# Shaping a minibinder against a cyanobacterial STAS/SEC14 domain protein

The target is a STAS/SEC14 domain-containing protein from Cyanobacteriota.

Target sequence: MLTLIALDHPSVVAMSIEGKIEREDIEKISQAIEEKLQHSPHLQAYVEVKQLGWITPDALLEDLKIGFNHFKDFDKKAVVCDAKWINSLLPLARRLFPSLEVVCFGWSEQEQARQWILKE

Starting binder sequence: GNEDEEVSEENLEELAEIMKELAEDPTEESAEKAIKKIRKVLKKMPDKEKRKVVLAFMFMNGFMPPDDEKDREKLADEIIEILEKQ

Modelled complex:
Amino acid sequence: MLTLIALDHPSVVAMSIEGKIEREDIEKISQAIEEKLQHSPHLQAYVEVKQLGWITPDALLEDLKIGFNHFKDFDKKAVVCDAKWINSLLPLARRLFPSLEVVCFGWSEQEQARQWILKE
Amino acid sequence: GNEDEEVSEENLEELAEIMKELAEDPTEESAEKAIKKIRKVLKKMPDKEKRKVVLAFMFMNGFMPPDDEKDREKLADEIIEILEKQ
Repeated sequence: MLTLIALDHPSVVAMSIEGKIEREDIEKISQAIEEKLQHSPHLQAYVEVKQLGWITPDALLEDLKIGFNHFKDFDKKAVVCDAKWINSLLPLARRLFPSLEVVCFGWSEQEQARQWILKE
Repeated sequence: GNEDEEVSEENLEELAEIMKELAEDPTEESAEKAIKKIRKVLKKMPDKEKRKVVLAFMFMNGFMPPDDEKDREKLADEIIEILEKQ
């Protein structure tokens, strides 16, 4: 399940992920992105991963389309998780998405992640 | 070994060029074309490279891979299978 988080910021799309991801969850993200783009030309993403289960094929395809359609619209992304293996992906991700600044935070650093993504 | 390391520079340059072209004209049509081009590059890669690329795309597109290594590999393999069928 994906739940949108209300952070009081006009350009931040915030979400919490726990368990299975389905097409309806991806549609929530798409609607939130489109709504905020009406008011801000560049967005920031804040993602908390409590527990990730499984993603359905329909949700995956929709996520890829949304991401590829909007990736230039985001300039910063904070991911809160205790997944040190992500650091091995960052060099590859930087080559593929050079305009997006991504930082991974552990759960003990959740407040730092919020401060970083809300900072202007 | 060496297969655990990195995506080959040649394949990475191809992927980066696809993403650059998409960034210049990001539409639903361009995204679908980019996915097809990425699939073609992935078919040339060893499985370990494919998994890294797929996991990087998942991560950058807002989807967080599982913490468990076996679950990540299983999910990456499923995504690769879906992409290769498209």

None of these binders has been made or assayed, so every structure and every effect on binding is a computed prediction.

## Helices 3 and 4 and the loop between them

The first design makes the change F59L in binder helix 3, where the phenylalanine lies against the target's V79, I86, L90, V102 and C104, and its backbone hydrogen-bonds to target K77. The change is predicted to be neutral, and the starting design stays. Leucine keeps only the I86 contact, but nearby binder residues gain packing, which may compensate.

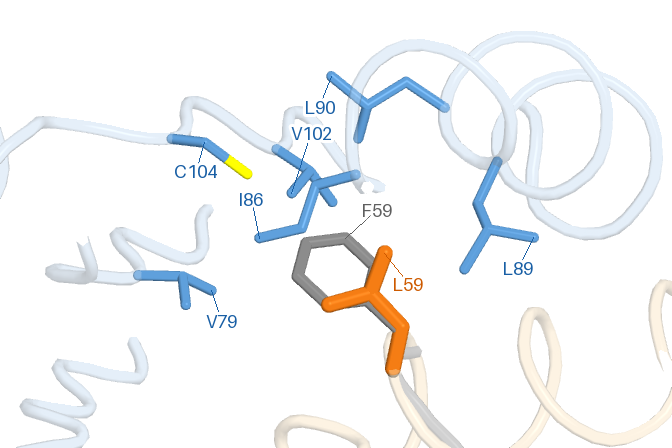
F59L, with the old side chain in gray, the new one in orange, and target V79, I86, L89, L90, V102 and C104 in blue. In every panel, a dashed line is a polar contact in that particular model; the text counts only contacts that most of the models share.

Next comes L75Q in binder helix 4, replacing a leucine that rests on target W54 and I55. This is predicted to be beneficial, and the design becomes the current lead. Glutamine still covers W54 and adds a hydrogen bond to the I55 backbone, probably satisfying a polar group that leucine cannot.

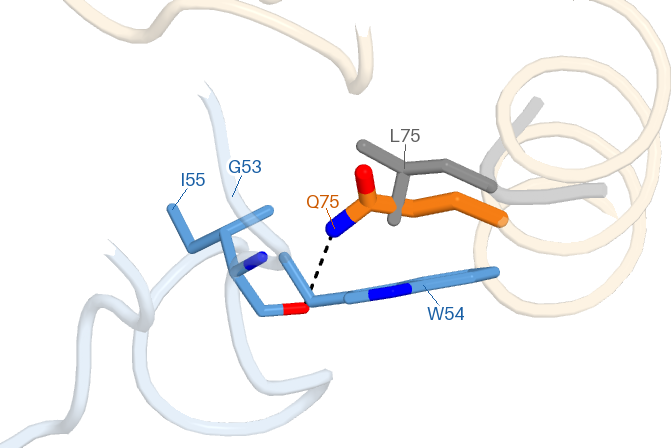
L75Q beside target G53, W54 and I55.

M60K and F63Y are then combined. Binder M60, in helix 3, nestles among target A93, F97, L100 and V102, while F63, in the following loop, meets target I21, I26, I55 and D63. The result is a poorer predicted binder and is set aside. Lysine touches only F71 and F97, and tyrosine only I21 and I55. A charge in hydrophobic surroundings is a plausible cost, though the two effects cannot be separated.

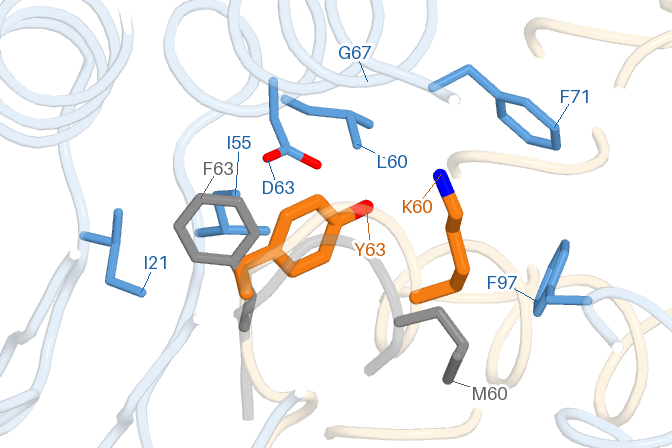
M60K and F63Y with target I21, I55, D63, F71 and F97.

The fourth design carries M19A, F63N and Q75F. Besides altering binder F63 and the glutamine bonded to target I55, it shortens a helix 1 methionine that contacts target F68, F71, L96 and F97. Predicted affinity is far lower, so the current lead stands. The binder can no longer be placed reliably on the target, leaving no contacts to interpret and no way to divide the blame.

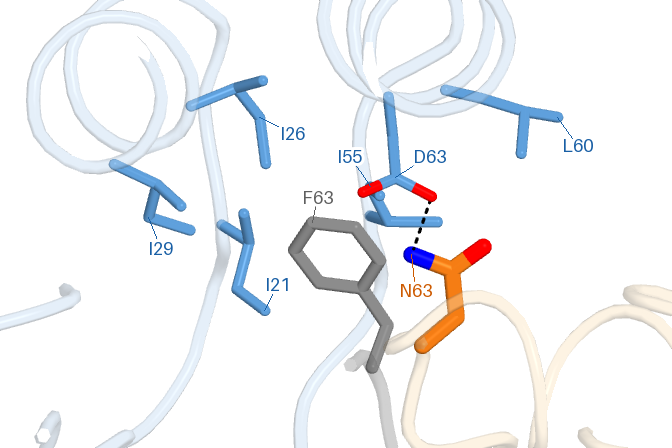
F63N with target I21, I26, I29, I55 and D63.

## The surface around target L89 and L92

L15W and K52Y enlarge two peripheral binder residues: L15 in helix 1 grazes target L96, and K52 in helix 3 skims target L89 and L92. The pair is predicted to be deleterious and is dropped. Both rings pack against those same residues, and tyrosine bonds to the target's S88 backbone. However, binder M19 and F57 lose L96, suggesting that the added bulk displaces useful packing.

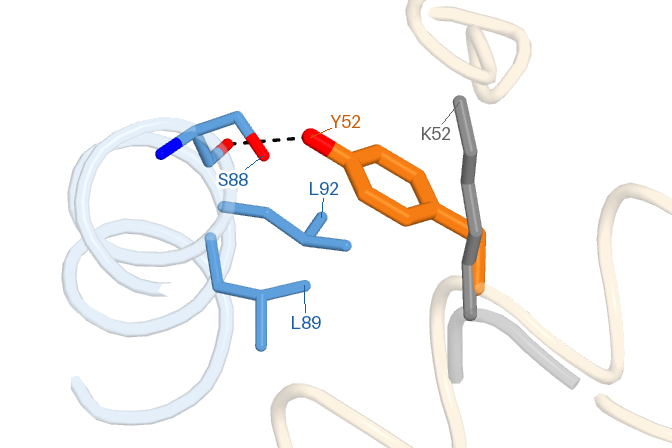
K52Y near target S88, L89 and L92.

K52L alone replaces that lightly engaged lysine with an aliphatic residue. It is predicted to be tolerated, without displacing the current lead. Leucine is just as marginal against target L89 and L92, so its hydrophobicity apparently finds little use.

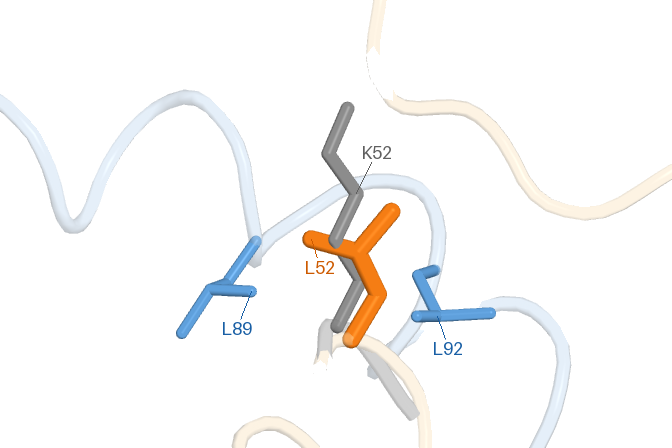
K52L near target L89 and L92.

A56V enlarges a helix 3 alanine touching target L92, while F63A removes the binder ring that meets target I21, I26, I55 and D63. This better predicted binder becomes the current lead. Valine spans target L89, L92 and A93, plausibly filling spare room, whereas A63 makes only faint contact. Neither change is isolated, but the ring at 63 appears dispensable in this combination.

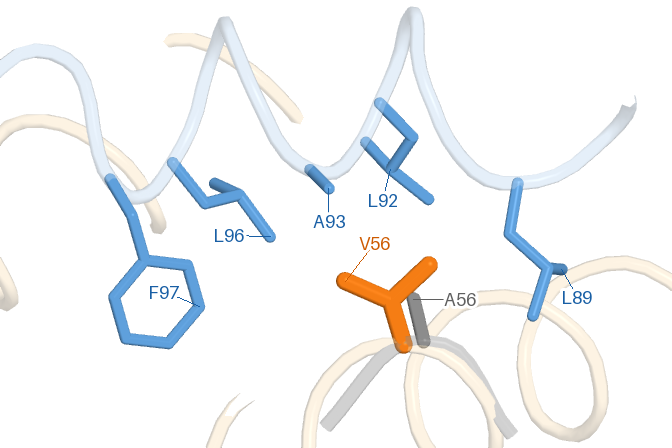
A56V among target L89, L92, A93, L96 and F97.

In the eighth design, A34L alters a helix 2 residue with no persistent target contact, and F57Y adds a hydroxyl to a helix 3 ring lying on target F68, L96 and F97. Together they are predicted to be severely damaging and are discarded. Tyrosine leaves those partners for target L64, bonding to its backbone. L34 stays off the interface, but might disturb the binder's own packing, so the hydroxyl need not be responsible.

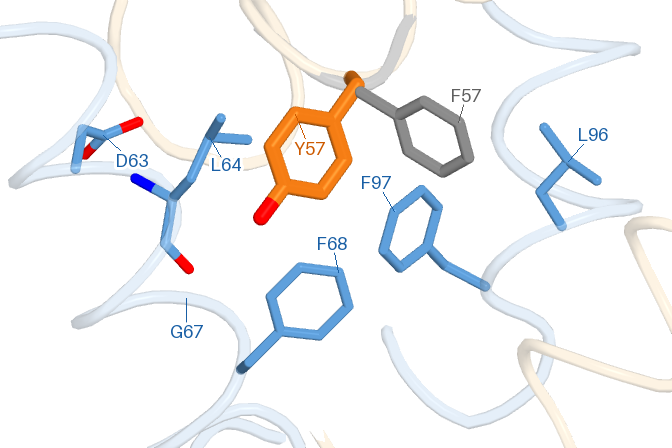
F57Y with target L64, F68, L96 and F97.

## The faces of helices 1, 2 and 4

K74L and E78D both lie in binder helix 4, where K74 leans on target W54 and E78 just brushes it. Predicted affinity is essentially unchanged, and neither is kept. Both contacts persist as before, perhaps because leucine substitutes for the hydrocarbon stem of lysine, while neither acid engages the ring closely.

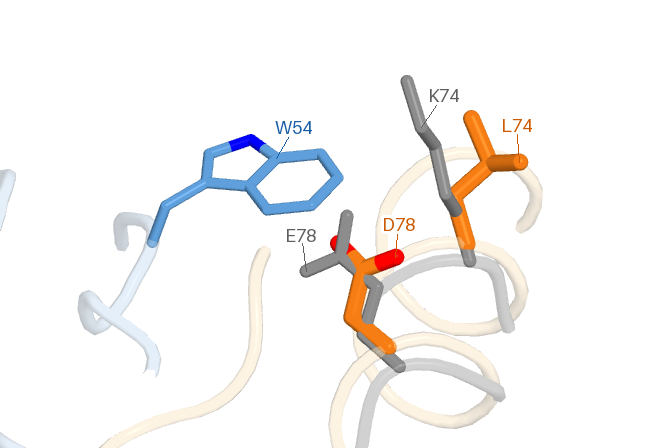
K74L and E78D beside target W54.

L12T and A23G trim binder helix 1, at residues resting on target R95 and F71, respectively. The combination is predicted to be advantageous and becomes the current lead. Threonine retains R95, and glycine only grazes F71 and K72. Although binder A63 gains contact with target I55, the contacts offer no clear explanation.

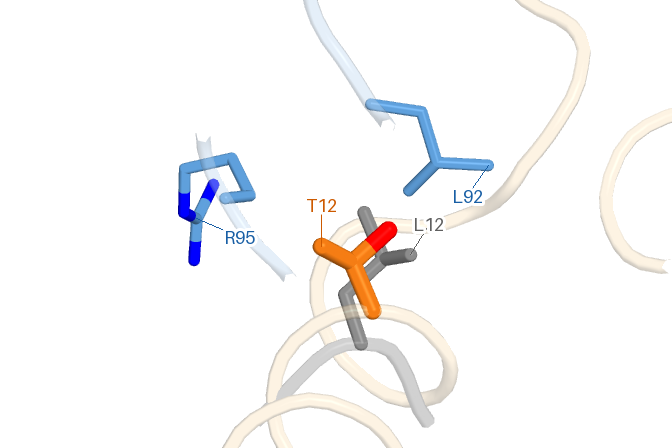
L12T near target L92 and R95.

Two valines follow: A31V in binder helix 2, where alanine touches target F68, and E78V, at the glutamate on the fringe of target W54. Predicted affinity is higher, and both enter the current lead. V31 reaches target N69 as well as F68, and V78 settles onto W54 and P57. Either may help by extending an existing patch with a compact nonpolar group.

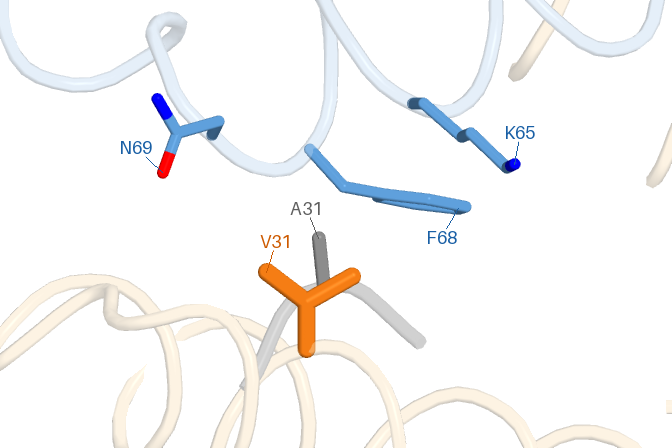
A31V with target K65, F68 and N69.

## Helix 1 and the margins of the site

M19E puts an acid in place of the binder methionine spanning target F68, F71, L96 and F97, and D71M replaces a helix 4 aspartate touching target W54. The design is a much poorer predicted binder and is abandoned. M71 keeps W54, but E19 retains only F71. The likelier cause is position 19, where a carboxylate is ill suited to aromatic and aliphatic neighbors.

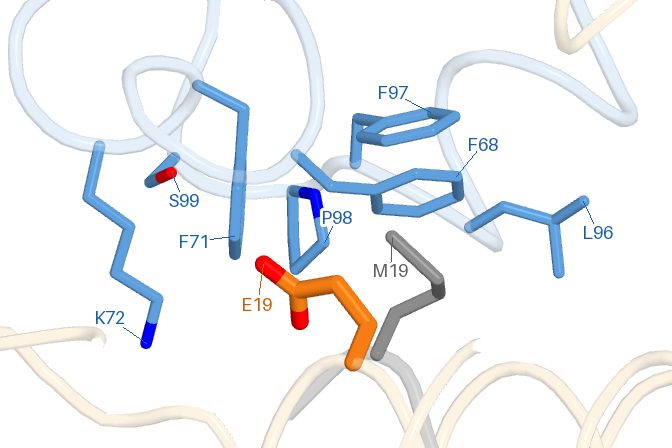
M19E with target F68, F71, L96 and F97.

The thirteenth design combines D4N, M19K and K74S. Binder D4, in the N-terminal loop, is only loosely against target S88, M19 occupies its hydrophobic patch, and K74 lies on target W54. The set is predicted to be strongly deleterious, and none of it is retained. N4 remains marginal, S74 largely withdraws from W54, and K19 loses F68 and L96. Alanine, glutamate and lysine at 19 now all accompany large predicted losses, suggesting a need for a long nonpolar side chain, although none is tried alone.

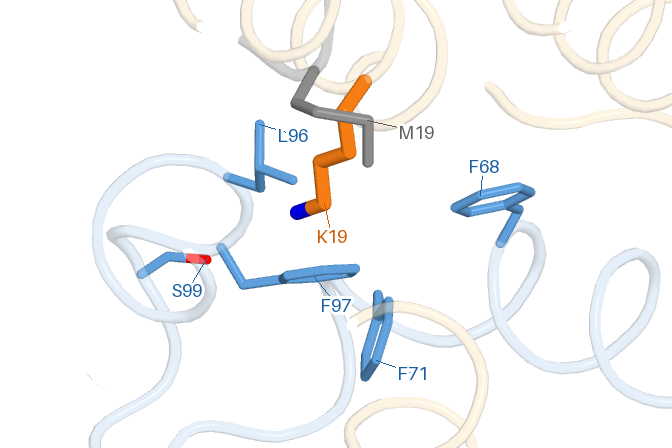
M19K with target F68, F71, L96 and F97.

A16L enlarges a helix 1 residue at the edge of target R95 and L96, while D67K reverses the charge of a binder loop residue that touches target L52 and hydrogen-bonds to W85. Predicted affinity is lower, leaving the current lead in place. L16 takes up L96 as binder M19 loses it, and K67 gives up the W85 bond. Lysine cannot accept a hydrogen bond from tryptophan, so lost bonding and crowding are both plausible costs.

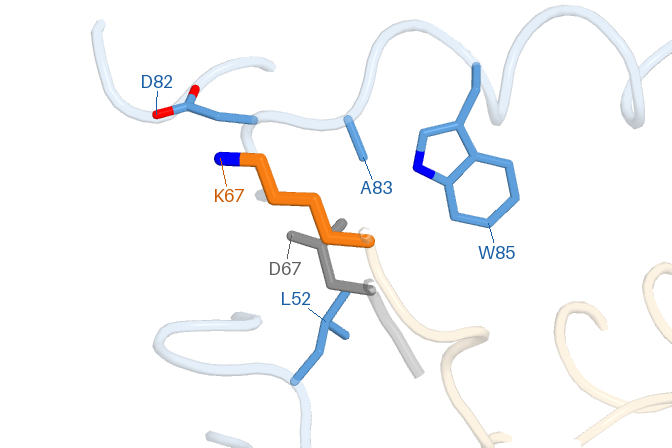
D67K near target L52, D82, A83 and W85.

E3F changes an N-terminal binder residue with no lasting target contact, and K52R replaces a lysine that by now bonds to the target's S88 backbone. The pair is predicted to be neutral and is not adopted. F3 finds no stable partner and arginine donates the same bond, consistent with the lack of effect.

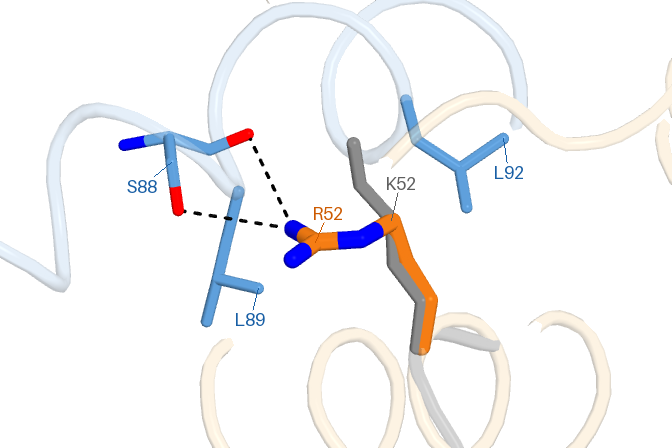
K52R with target S88, L89 and L92.

## The flanking loops and the central helix

T27G, E29K and I79L come together. Binder T27, in the loop before helix 2, and E29, within that helix, have no regular target partners, while I79 in helix 4 rests on target L60. The trio is predicted to be beneficial and becomes the current lead. L79 keeps L60 and K29 stays clear, but the G27 backbone bonds to target N69. Binder N61 and G62 also gain backbone bonds, to target K77 and D63. Glycine's flexibility may permit closer seating, though no single change can be credited.

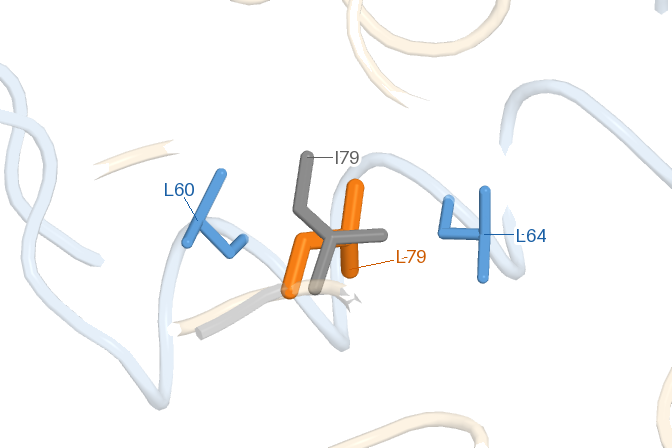
I79L beside target L60 and L64.

D4T, L22M and Q75R each alter an engaged binder residue. D4 now hydrogen-bonds to target S88, L22 in helix 1 covers target F68 and F71, and Q75 lies on target W54 and I55, bonding to the latter's backbone. The combination is predicted to be damaging and is not kept. Methionine preserves its contacts, but threonine loses S88 and arginine moves its bond to target G53. Binder N61 also loses its bond to K77, so disrupted hydrogen bonding may be the cost.

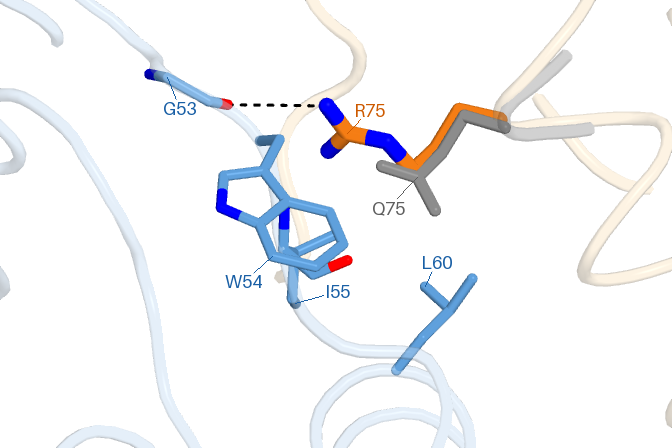
Q75R with target G53, W54, I55 and L60.

V56I and F57Y modify adjacent helix 3 residues, the valine touching target L89, L92 and A93 and the phenylalanine touching target L64, F68 and F97. The pair is predicted to be tolerated, and the current lead is unchanged. Isoleucine keeps the same partners, while tyrosine holds its own and adds L96. Tyrosine can therefore fit here, suggesting that the eighth design's predicted loss depends on A34L or on the surrounding sequence.

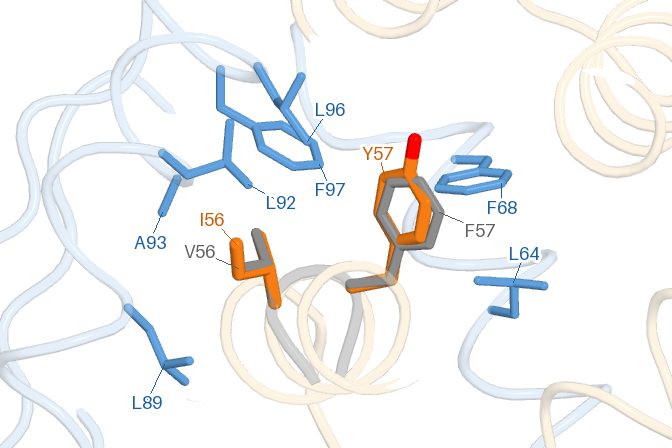
V56I and F57Y among target L64, F68, L89, L92, A93, L96 and F97.

M60R replaces the binder methionine set among target A93, F97, L100 and V102, and D67S replaces the aspartate bonded to target W85. This is a poorer predicted binder and is set aside. Arginine loses A93 and V102, echoing lysine at this position and again suggesting that a positive charge fits badly. S67 lacks the W85 bond and instead pairs its backbone with that of target L52, so either change could contribute.

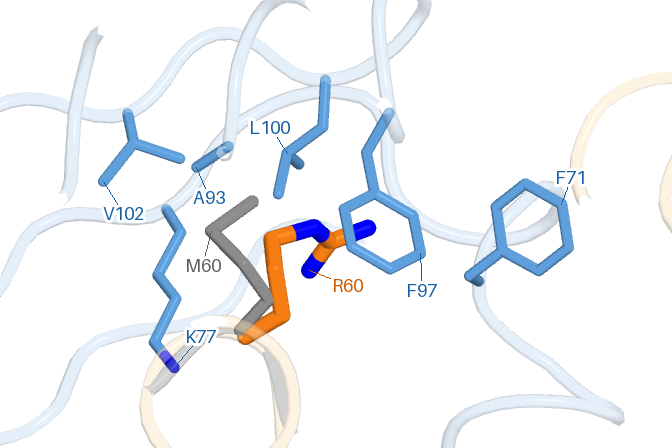
M60R with target A93, F97, L100 and V102.

## What the target asks of a binder

The best design overall is the sixteenth, a far better predicted binder than the start, with a confidently modelled interface. It carries L12T, A23G, T27G, E29K, A31V, A56V, F63A, L75Q, E78V and I79L.

Final binder sequence: GNEDEEVSEENTEELAEIMKELGEDPGEKSVEKAIKKIRKVLKKMPDKEKRKVVLVFMFMNGAMPPDDEKDREKQADVLIEILEKQ

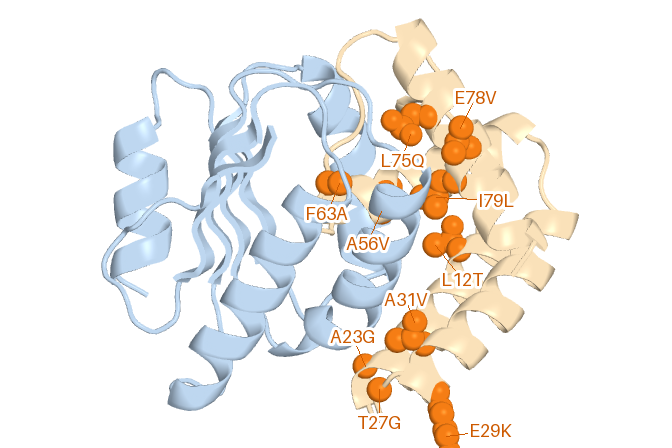
The final complex, with the target in pale blue, the binder in pale orange, and side chains that differ from the start as orange spheres.

The predictions favor a hydrophobic center. Binder M19 and M60 supply long, uncharged side chains to the surfaces around target F68 and F97, and an aromatic residue at 57 lies between them. Binder F59 reaches toward target V79, L90 and V102, although leucine is tolerated there. Compact valines at binder positions 31, 56 and 78 appear to suit the patches at target F68, L92 and W54, while position 63 can be small.

Around this center, the predictions favor well-placed hydrogen bonds. Binder Q75 to the target's I55 backbone has the clearest support, as the only beneficial change made alone. Weaker evidence supports binder D67 to target W85, D4 to S88 and the G27 backbone to N69. They argue against charge at binder positions 19 and 60, against shortening M19, and against extra bulk at 15 or 16 that competes for target L96, with the caveat that each of these is seen only alongside other changes.